# A nanobody against a bacterial ACT domain

A phenylalanine on one strand of the target lies among lysines, a glutamate and a helix-borne arginine, giving this site both oily and charged surfaces. The target is a bacterial ACT domain-containing protein, and the binder is a nanobody. All structures and binding effects here are computed, and none has been checked by experiment.

Target sequence: MIRTPSAGYSIQIRLEIFTKPGMLGRVASAIGKAGGDIGAIDIVGFKKNITVRDIIVSVADIPMGQKVVDQLKQVKGVNVLNVTDRTYMVHQGKITLII

Starting nanobody: DVQLVESGGGLVQAGGSLGLSCAASGTTYEAFKAGWYRQAPGKQREMVATSFLSDYTNYADSAKGRFTISRDNAKNTVYLQMNSLKPEDTAVYYCNYLFLDDDDDGYDYWGQGTQVTVSS

Computed backbone of the complex, before any changes:
């Protein structure tokens, strides 16, 4: 555990979202309520009445990332498919280990 | 209005199989989500399996490899095939539907529950 101000974490969340006006706004609100900061939002694909999106979310720590996912699971018409950790920990590990 | 009819519960010996079904009527919409939850005495209700409009399925760790969720869209019916049953699977099983349309937030519906008892 790092005692200095924590490094931010970045997660990529793949969502299936029921296709209707306002659904992306509800997703954004759920992420913000949990304390996540939205970065990129991309459309990955479409299915019948479903839009698949990838959303990059910056969070302060791992518990906040879990809170973001938990809040998204509460949004009707949203299904969380996958969460990928895009934190720069590998970068930090390489820097620390290369002396 | 939406009505749910659950069937298929009962008593079975450990290692056996049961199939559950839950038919929804009173709506023309396809369900965004349809699935099965269970509640054992003294425990919280937990998700067992969920099937989404996209055909994505999600299973609890305790159900993976033993249970299979499926849907028949023509009958608006969701099924749970339970194999290799264990006494720990004993619970009341509830079906759940979420219907959405273009104009509203959708409605969650729950079945009455059907008892599954796995002996010895």
């Amino acid at each position: 555990m790092i005692r200095t101000p924590s490094a931010g974490y970045s997660i990529q969340i793949r969502l299936e979202i029921f296709t209707k006006p306002g659904m992306l706004g509800r997703v954004a609100s759920a992420i913000g309520k949990a304390g996540g900061d939205i970065g990129a939002i991309d459309i990955v694909g479409f299915k019948k009445n479903i839009t698949v999106r990838d959303i990059i979310v910056s969070v302060a720590d791992i518990p906040m990332g879990q809170k973001v996912v938990d809040q998204l699971k509460q949004v009707k018409g949203v299904n969380v498919l996958n969460v990928t950790d895009r934190t720069y920990m590998v970068h930090q590990g390489k820097i620390t280990l290369i002396i | 209005d939406v009505q749910l009819v659950e069937s298929g519960g009962g008593l079975v010996q450990a290692g056996g199989s049961l199939g559950l079904s839950c038919a929804a009527s009173g709506t023309t919409y396809e369900a965004f989500k349809a699935g099965w939850y269970r509640q054992a005495p003294g425990k919280q209700r937990e998700m067992v399996a969920t099937s989404f409009l996209s055909d994505y399925t999600n299973y609890a760790d305790s159900a993976k490899g033993r249970f299979t969720i499926s849907r028949d869209n023509a009958k608006n019916t969701v099924y749970l095939q339970m194999n290799s049953l264990k006494p720990e699977d004993t619970a009341v099983y509830y079906c759940n539907y979420l219907f959405l349309d273009d104009d509203d937030d959708g409605y969650d519906y729950w079945g009455q529950g059907t008892q599954v008892t796995v002996s010895s």

Numbering runs sequentially along each chain, with no antibody scheme. Every edit is in the nanobody, and each mutant is compared with the baseline, the best design so far.

## CDR2 and the target's strands

What does L53H do in CDR2? The modelled interaction gets weaker. Leucine rests against the target's F18 and I50. Histidine keeps I50 and makes a backbone hydrogen bond to target E16, but leaves F18, while the nanobody's E30 loses its salt bridge to target K48. A polar ring may suit this oily spot poorly, and the baseline stays.

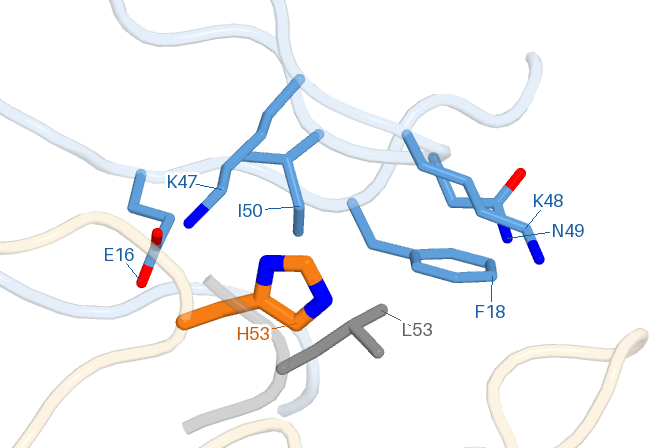
L53H beside the target's E16, F18 and I50, with the old side chain grey, the new one orange and target residues blue. Dashes in these pictures mark polar contacts in a single prediction; only those that persist from model to model count as bonds in the text.

How does Y56S, further along CDR2, fare? It is predicted to boost binding and becomes the baseline. Tyrosine lies against the target's N79 and L81, whereas serine hydrogen-bonds to target E16. A smaller polar side chain probably fits beside this carboxylate better than a bulky ring.

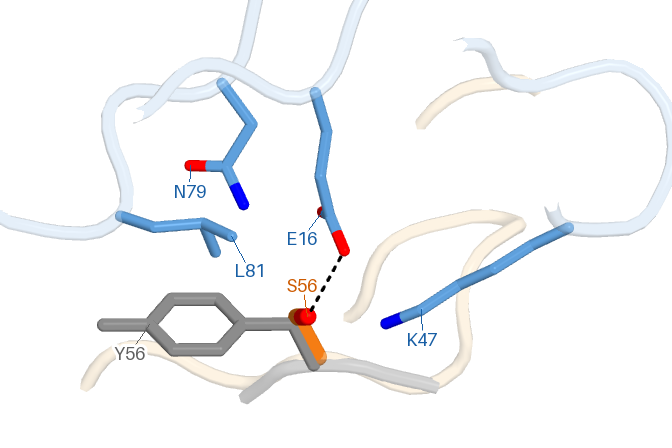
Y56S with the target's E16, N79 and L81.

## The loops around F18, K20 and R26

What follows from pairing Y29K in CDR1 with D101S in CDR3? The modelled interaction strengthens, and both edits are carried forward. Neither residue at 29 touches the target consistently, and position 101 keeps its backbone hydrogen bond to target K20. These contacts do not explain the gain, and neither edit can be credited alone.

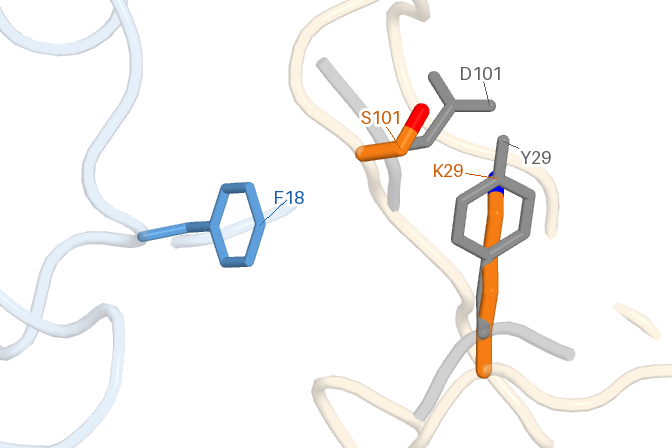
D101S and Y29K, shown with the target's F18.

Do L53I in CDR2 and L100V in CDR3 make a difference? Predicted binding is about the same, so the baseline stays. Isoleucine retains target I50 but gives up F18, which valine at 100 still touches. Losing the F18 contact from position 53 thus seems tolerable, and may not be what hurt the histidine mutant.

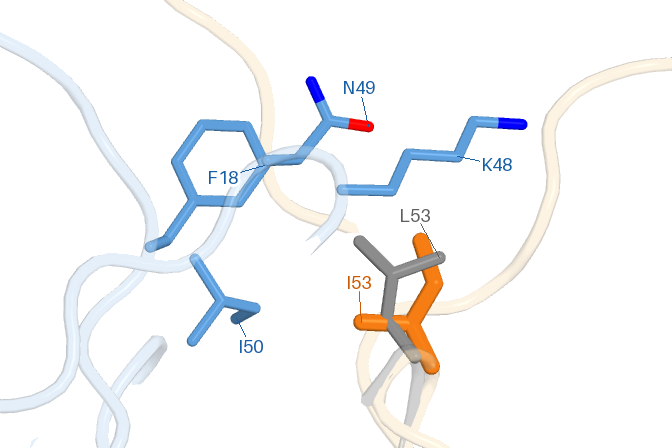
L53I near the target's F18 and I50.

What about D105Y in CDR3? This edit is predicted to diminish binding and is dropped. Aspartate forms a salt bridge with R26 on the target's helix, while tyrosine only leans against it. The nanobody's D102 gains a backbone hydrogen bond to target K20, but that apparently cannot replace the charge pair.

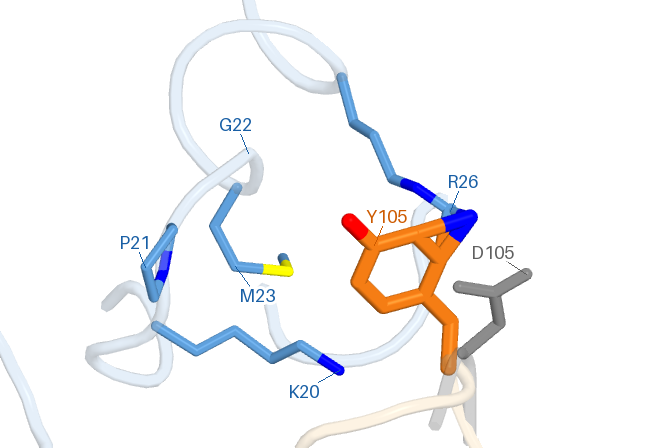
D105Y with the target's K20, M23 and R26.

## The polar rim

How do the CDR3 edits D103L and D108N compare with the baseline? The modelled interaction hardly changes, and neither is kept. Position 103 only grazes target K20 with either side chain. Asparagine at 108 gives up the salt bridge to target K76, suggesting that this pair matters little, unless the leucine offsets its loss.

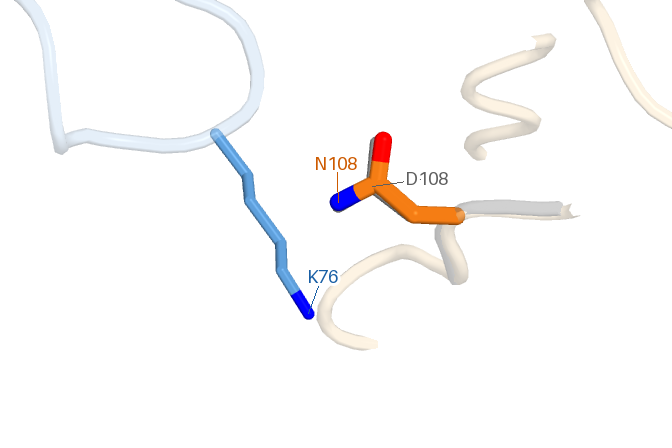
D108N beside the target's K76.

What happens with glutamines in CDR2 and CDR3, S56Q and D102Q? Computed binding holds roughly level, and the baseline stands. Q56 trades the hydrogen bond to target E16 for packing against E16 and L81. Position 102, previously in faint contact, now hydrogen-bonds to the target's T19 backbone and rests on K20. The edits may each be neutral or may cancel.

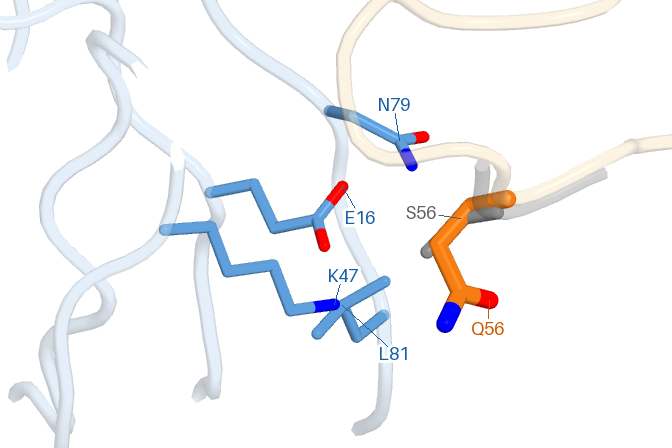
S56Q with the target's E16, N79 and L81.

## The hydrophobic patch and its edges

What does L100V do alone? Predicted binding is essentially unchanged, so leucine stays. Both side chains sit against the target's F18, which appears to accept either aliphatic partner.

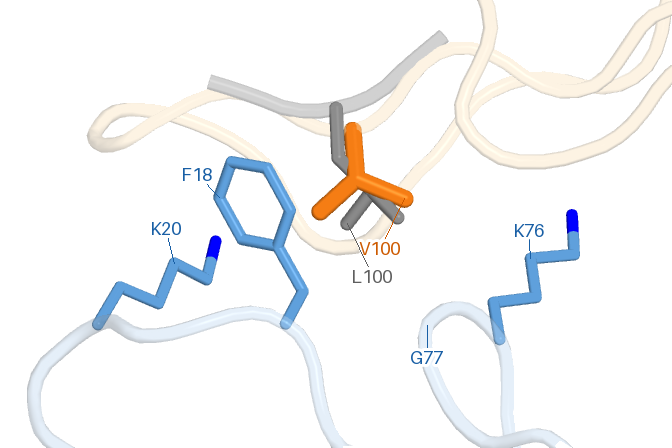
L100V with the target's F18, K20 and K76.

Where does S54I in CDR2, combined with D105E in CDR3, lead? The modelled interaction gets much weaker, and the mutant is discarded. Isoleucine replaces a hydrogen bond to target E16 with packing on E16, K47 and I50. Glutamate keeps the negative charge yet loses the salt bridge to target R26. The nanobody's L53 also leaves F18, although its S56 gains a hydrogen bond to target N79. Both lost polar contacts plausibly depend on short side chains, but their costs cannot be separated.

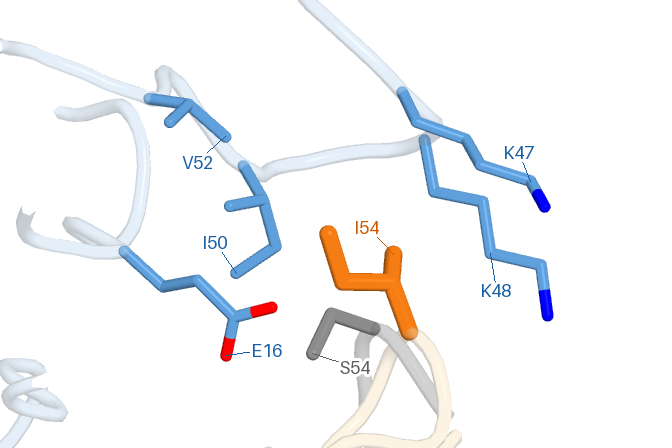
S54I among the target's E16, K47 and I50.

What if the CDR2 ring moves one place along, through F52V and L53F? The pair is predicted to diminish binding sharply and is not kept. Valine still touches target N79. Phenylalanine at 53 leaves target F18 and lies against K48, N49 and I50. The new ring may be too bulky, the old one may be missed, or both.

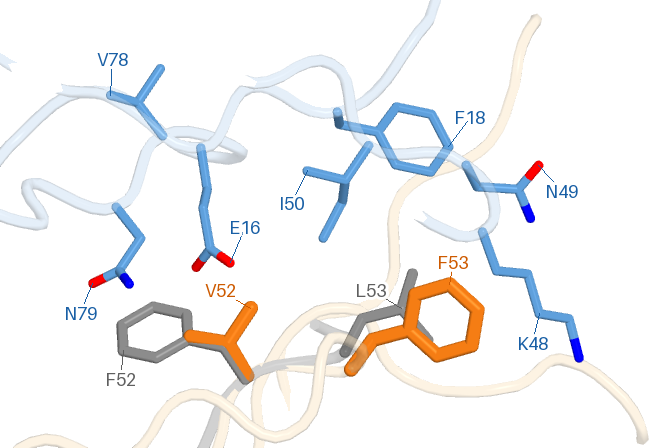
L53F and F52V with the target's F18, K48, N49, I50 and N79.

How do L53I and L100V fare alongside Y107S in CDR3? The modelled interaction gets stronger, and all three enter the baseline. As before, I53 touches target I50 and V100 touches target F18. That pair alone is neutral, which points to Y107S, at least in this combination, although neither residue at 107 steadily contacts the target. CDR3 may settle differently: its D105 adds a salt bridge to target K20, and a backbone hydrogen bond to K20 passes from D104 to D102.

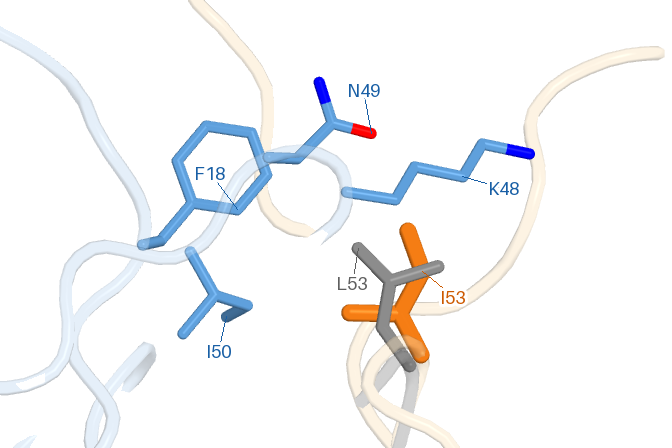
L53I with the target's F18, K48, N49 and I50.

What is the effect of F52L in CDR2 with V100K in CDR3? Predicted binding falls steeply, so the baseline stays. Leucine still meets target N79, and lysine touches target F18 and N49, but the nanobody shifts position. Its F32 gains contacts with target E16 and N79, while its S56, N58 and S101 lose hydrogen bonds to E16, N79 and K20, respectively. A positive charge beside F18, amid the target's lysines, is a plausible but unisolated cause.

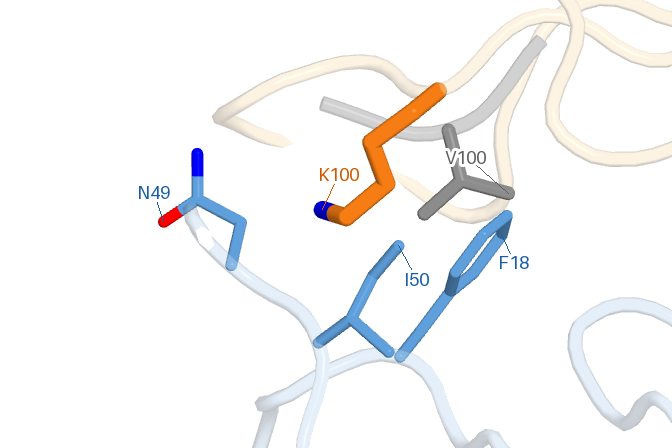
V100K with the target's F18, N49 and I50, with the old binder laid onto the new pose.

What comes of F32L in CDR1 plus D102R and D105G in CDR3? The modelled interaction becomes far weaker, and none is kept. F32 spans the target's F18, I50, G77 and V78, whereas leucine reaches only F18. Glycine at 105 loses the salt bridges to target K20 and R26. Arginine at 102 keeps the backbone bond to K20, but neighbouring S101 loses its own. New packing by the nanobody's F52 on target E16 and I50 apparently cannot offset the lost ring and charge pairs.

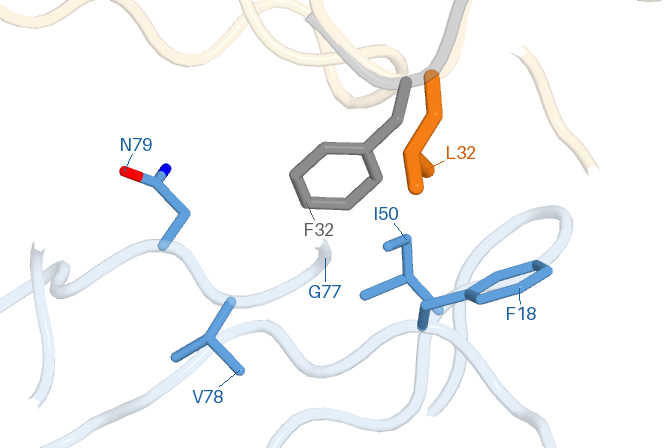
F32L with the target's F18, I50, G77 and V78.

## Aromatic positions across the interface

How does a mutant spanning all three CDRs, with F32A, S56Y and G106Y, behave? It is predicted to diminish binding greatly and is set aside. No reliable bound arrangement emerges, so its contacts are unknown. Alanine removes the ring covering the target's hydrophobic patch, tyrosine at 56 undoes an earlier gain, and position 106 becomes bulky. Any of these could contribute.

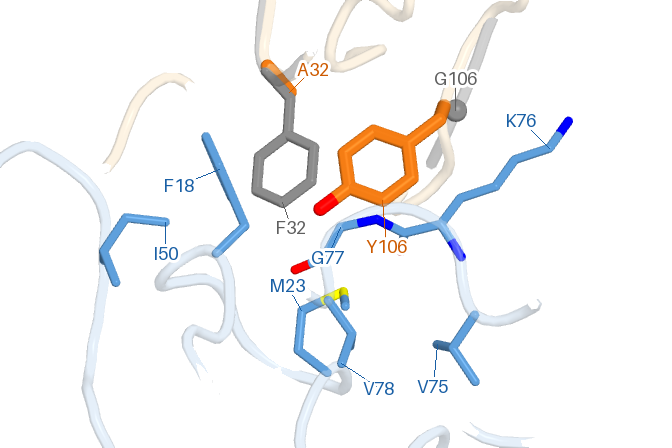
F32A and G106Y with the target's F18, M23, I50 and K76, with the mutant laid onto the earlier design's pose.

What does F52L do by itself? The modelled interaction weakens, and phenylalanine stays. Both residues touch target N79, so the contacts offer little explanation, though a broad ring may fill the space better. The loss is smaller than with V100K included, suggesting that the lysine adds harm of its own.

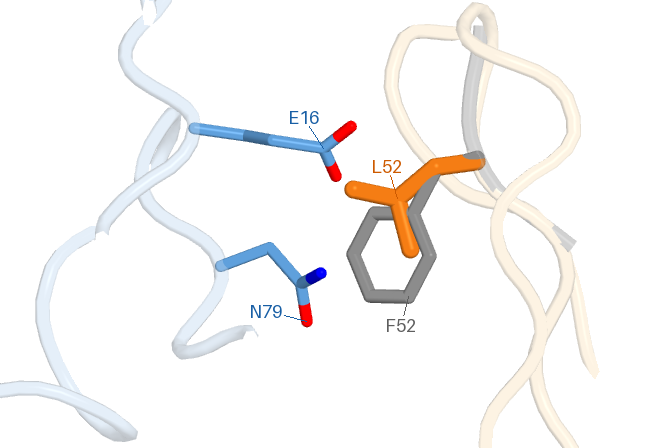
F52L beside the target's E16 and N79.

And G106Y by itself, in CDR3? Predicted binding drops sharply, leaving the baseline in place. Glycine only brushes target K76, while tyrosine packs against the target's M23, R26 and K76 and hydrogen-bonds to R26. However, the nanobody's D105 loses its salt bridges to K20 and R26. The ring probably crowds out a more valuable interaction.

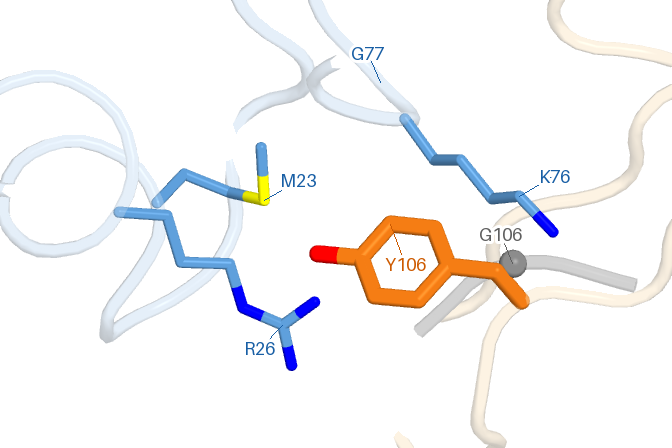
G106Y with the target's M23, R26 and K76.

## What the target wants

The best design carries Y29K, L53I, Y56S, L100V, D101S and Y107S. Its interface is modelled with confidence, and it is predicted to bind far better than the start.

Final nanobody: DVQLVESGGGLVQAGGSLGLSCAASGTTKEAFKAGWYRQAPGKQREMVATSFISDSTNYADSAKGRFTISRDNAKNTVYLQMNSLKPEDTAVYYCNYLFVSDDDDGSDYWGQGTQVTVSS

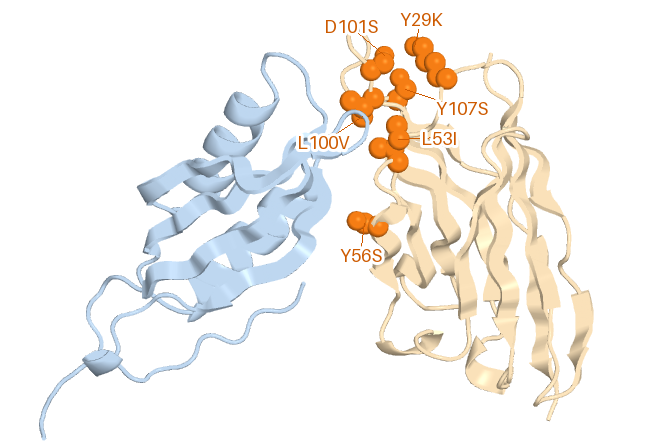
The whole final complex, with the target pale blue, the binder pale orange and side chains that differ from the start as orange spheres.

The predictions favour a hydrophobic centre over the target's F18 and I50: phenylalanine at nanobody position 32, leucine or isoleucine at 53, and leucine or valine at 100. They also favour phenylalanine at 52, against target N79, and small polar residues at 54 and 56, facing target E16. The evidence for 32 and 54 comes only from combined edits.

In CDR3, the models favour aspartate at 105, paired with the target's K20 and R26, flanked by glycine at 106 and serine at 107. Positions 103 and 108 appear more tolerant. The predictions argue against histidine at 53, lysine at 100, tyrosine at 56, and any added bulk that disturbs the salt bridges of D105, even when it brings new contacts.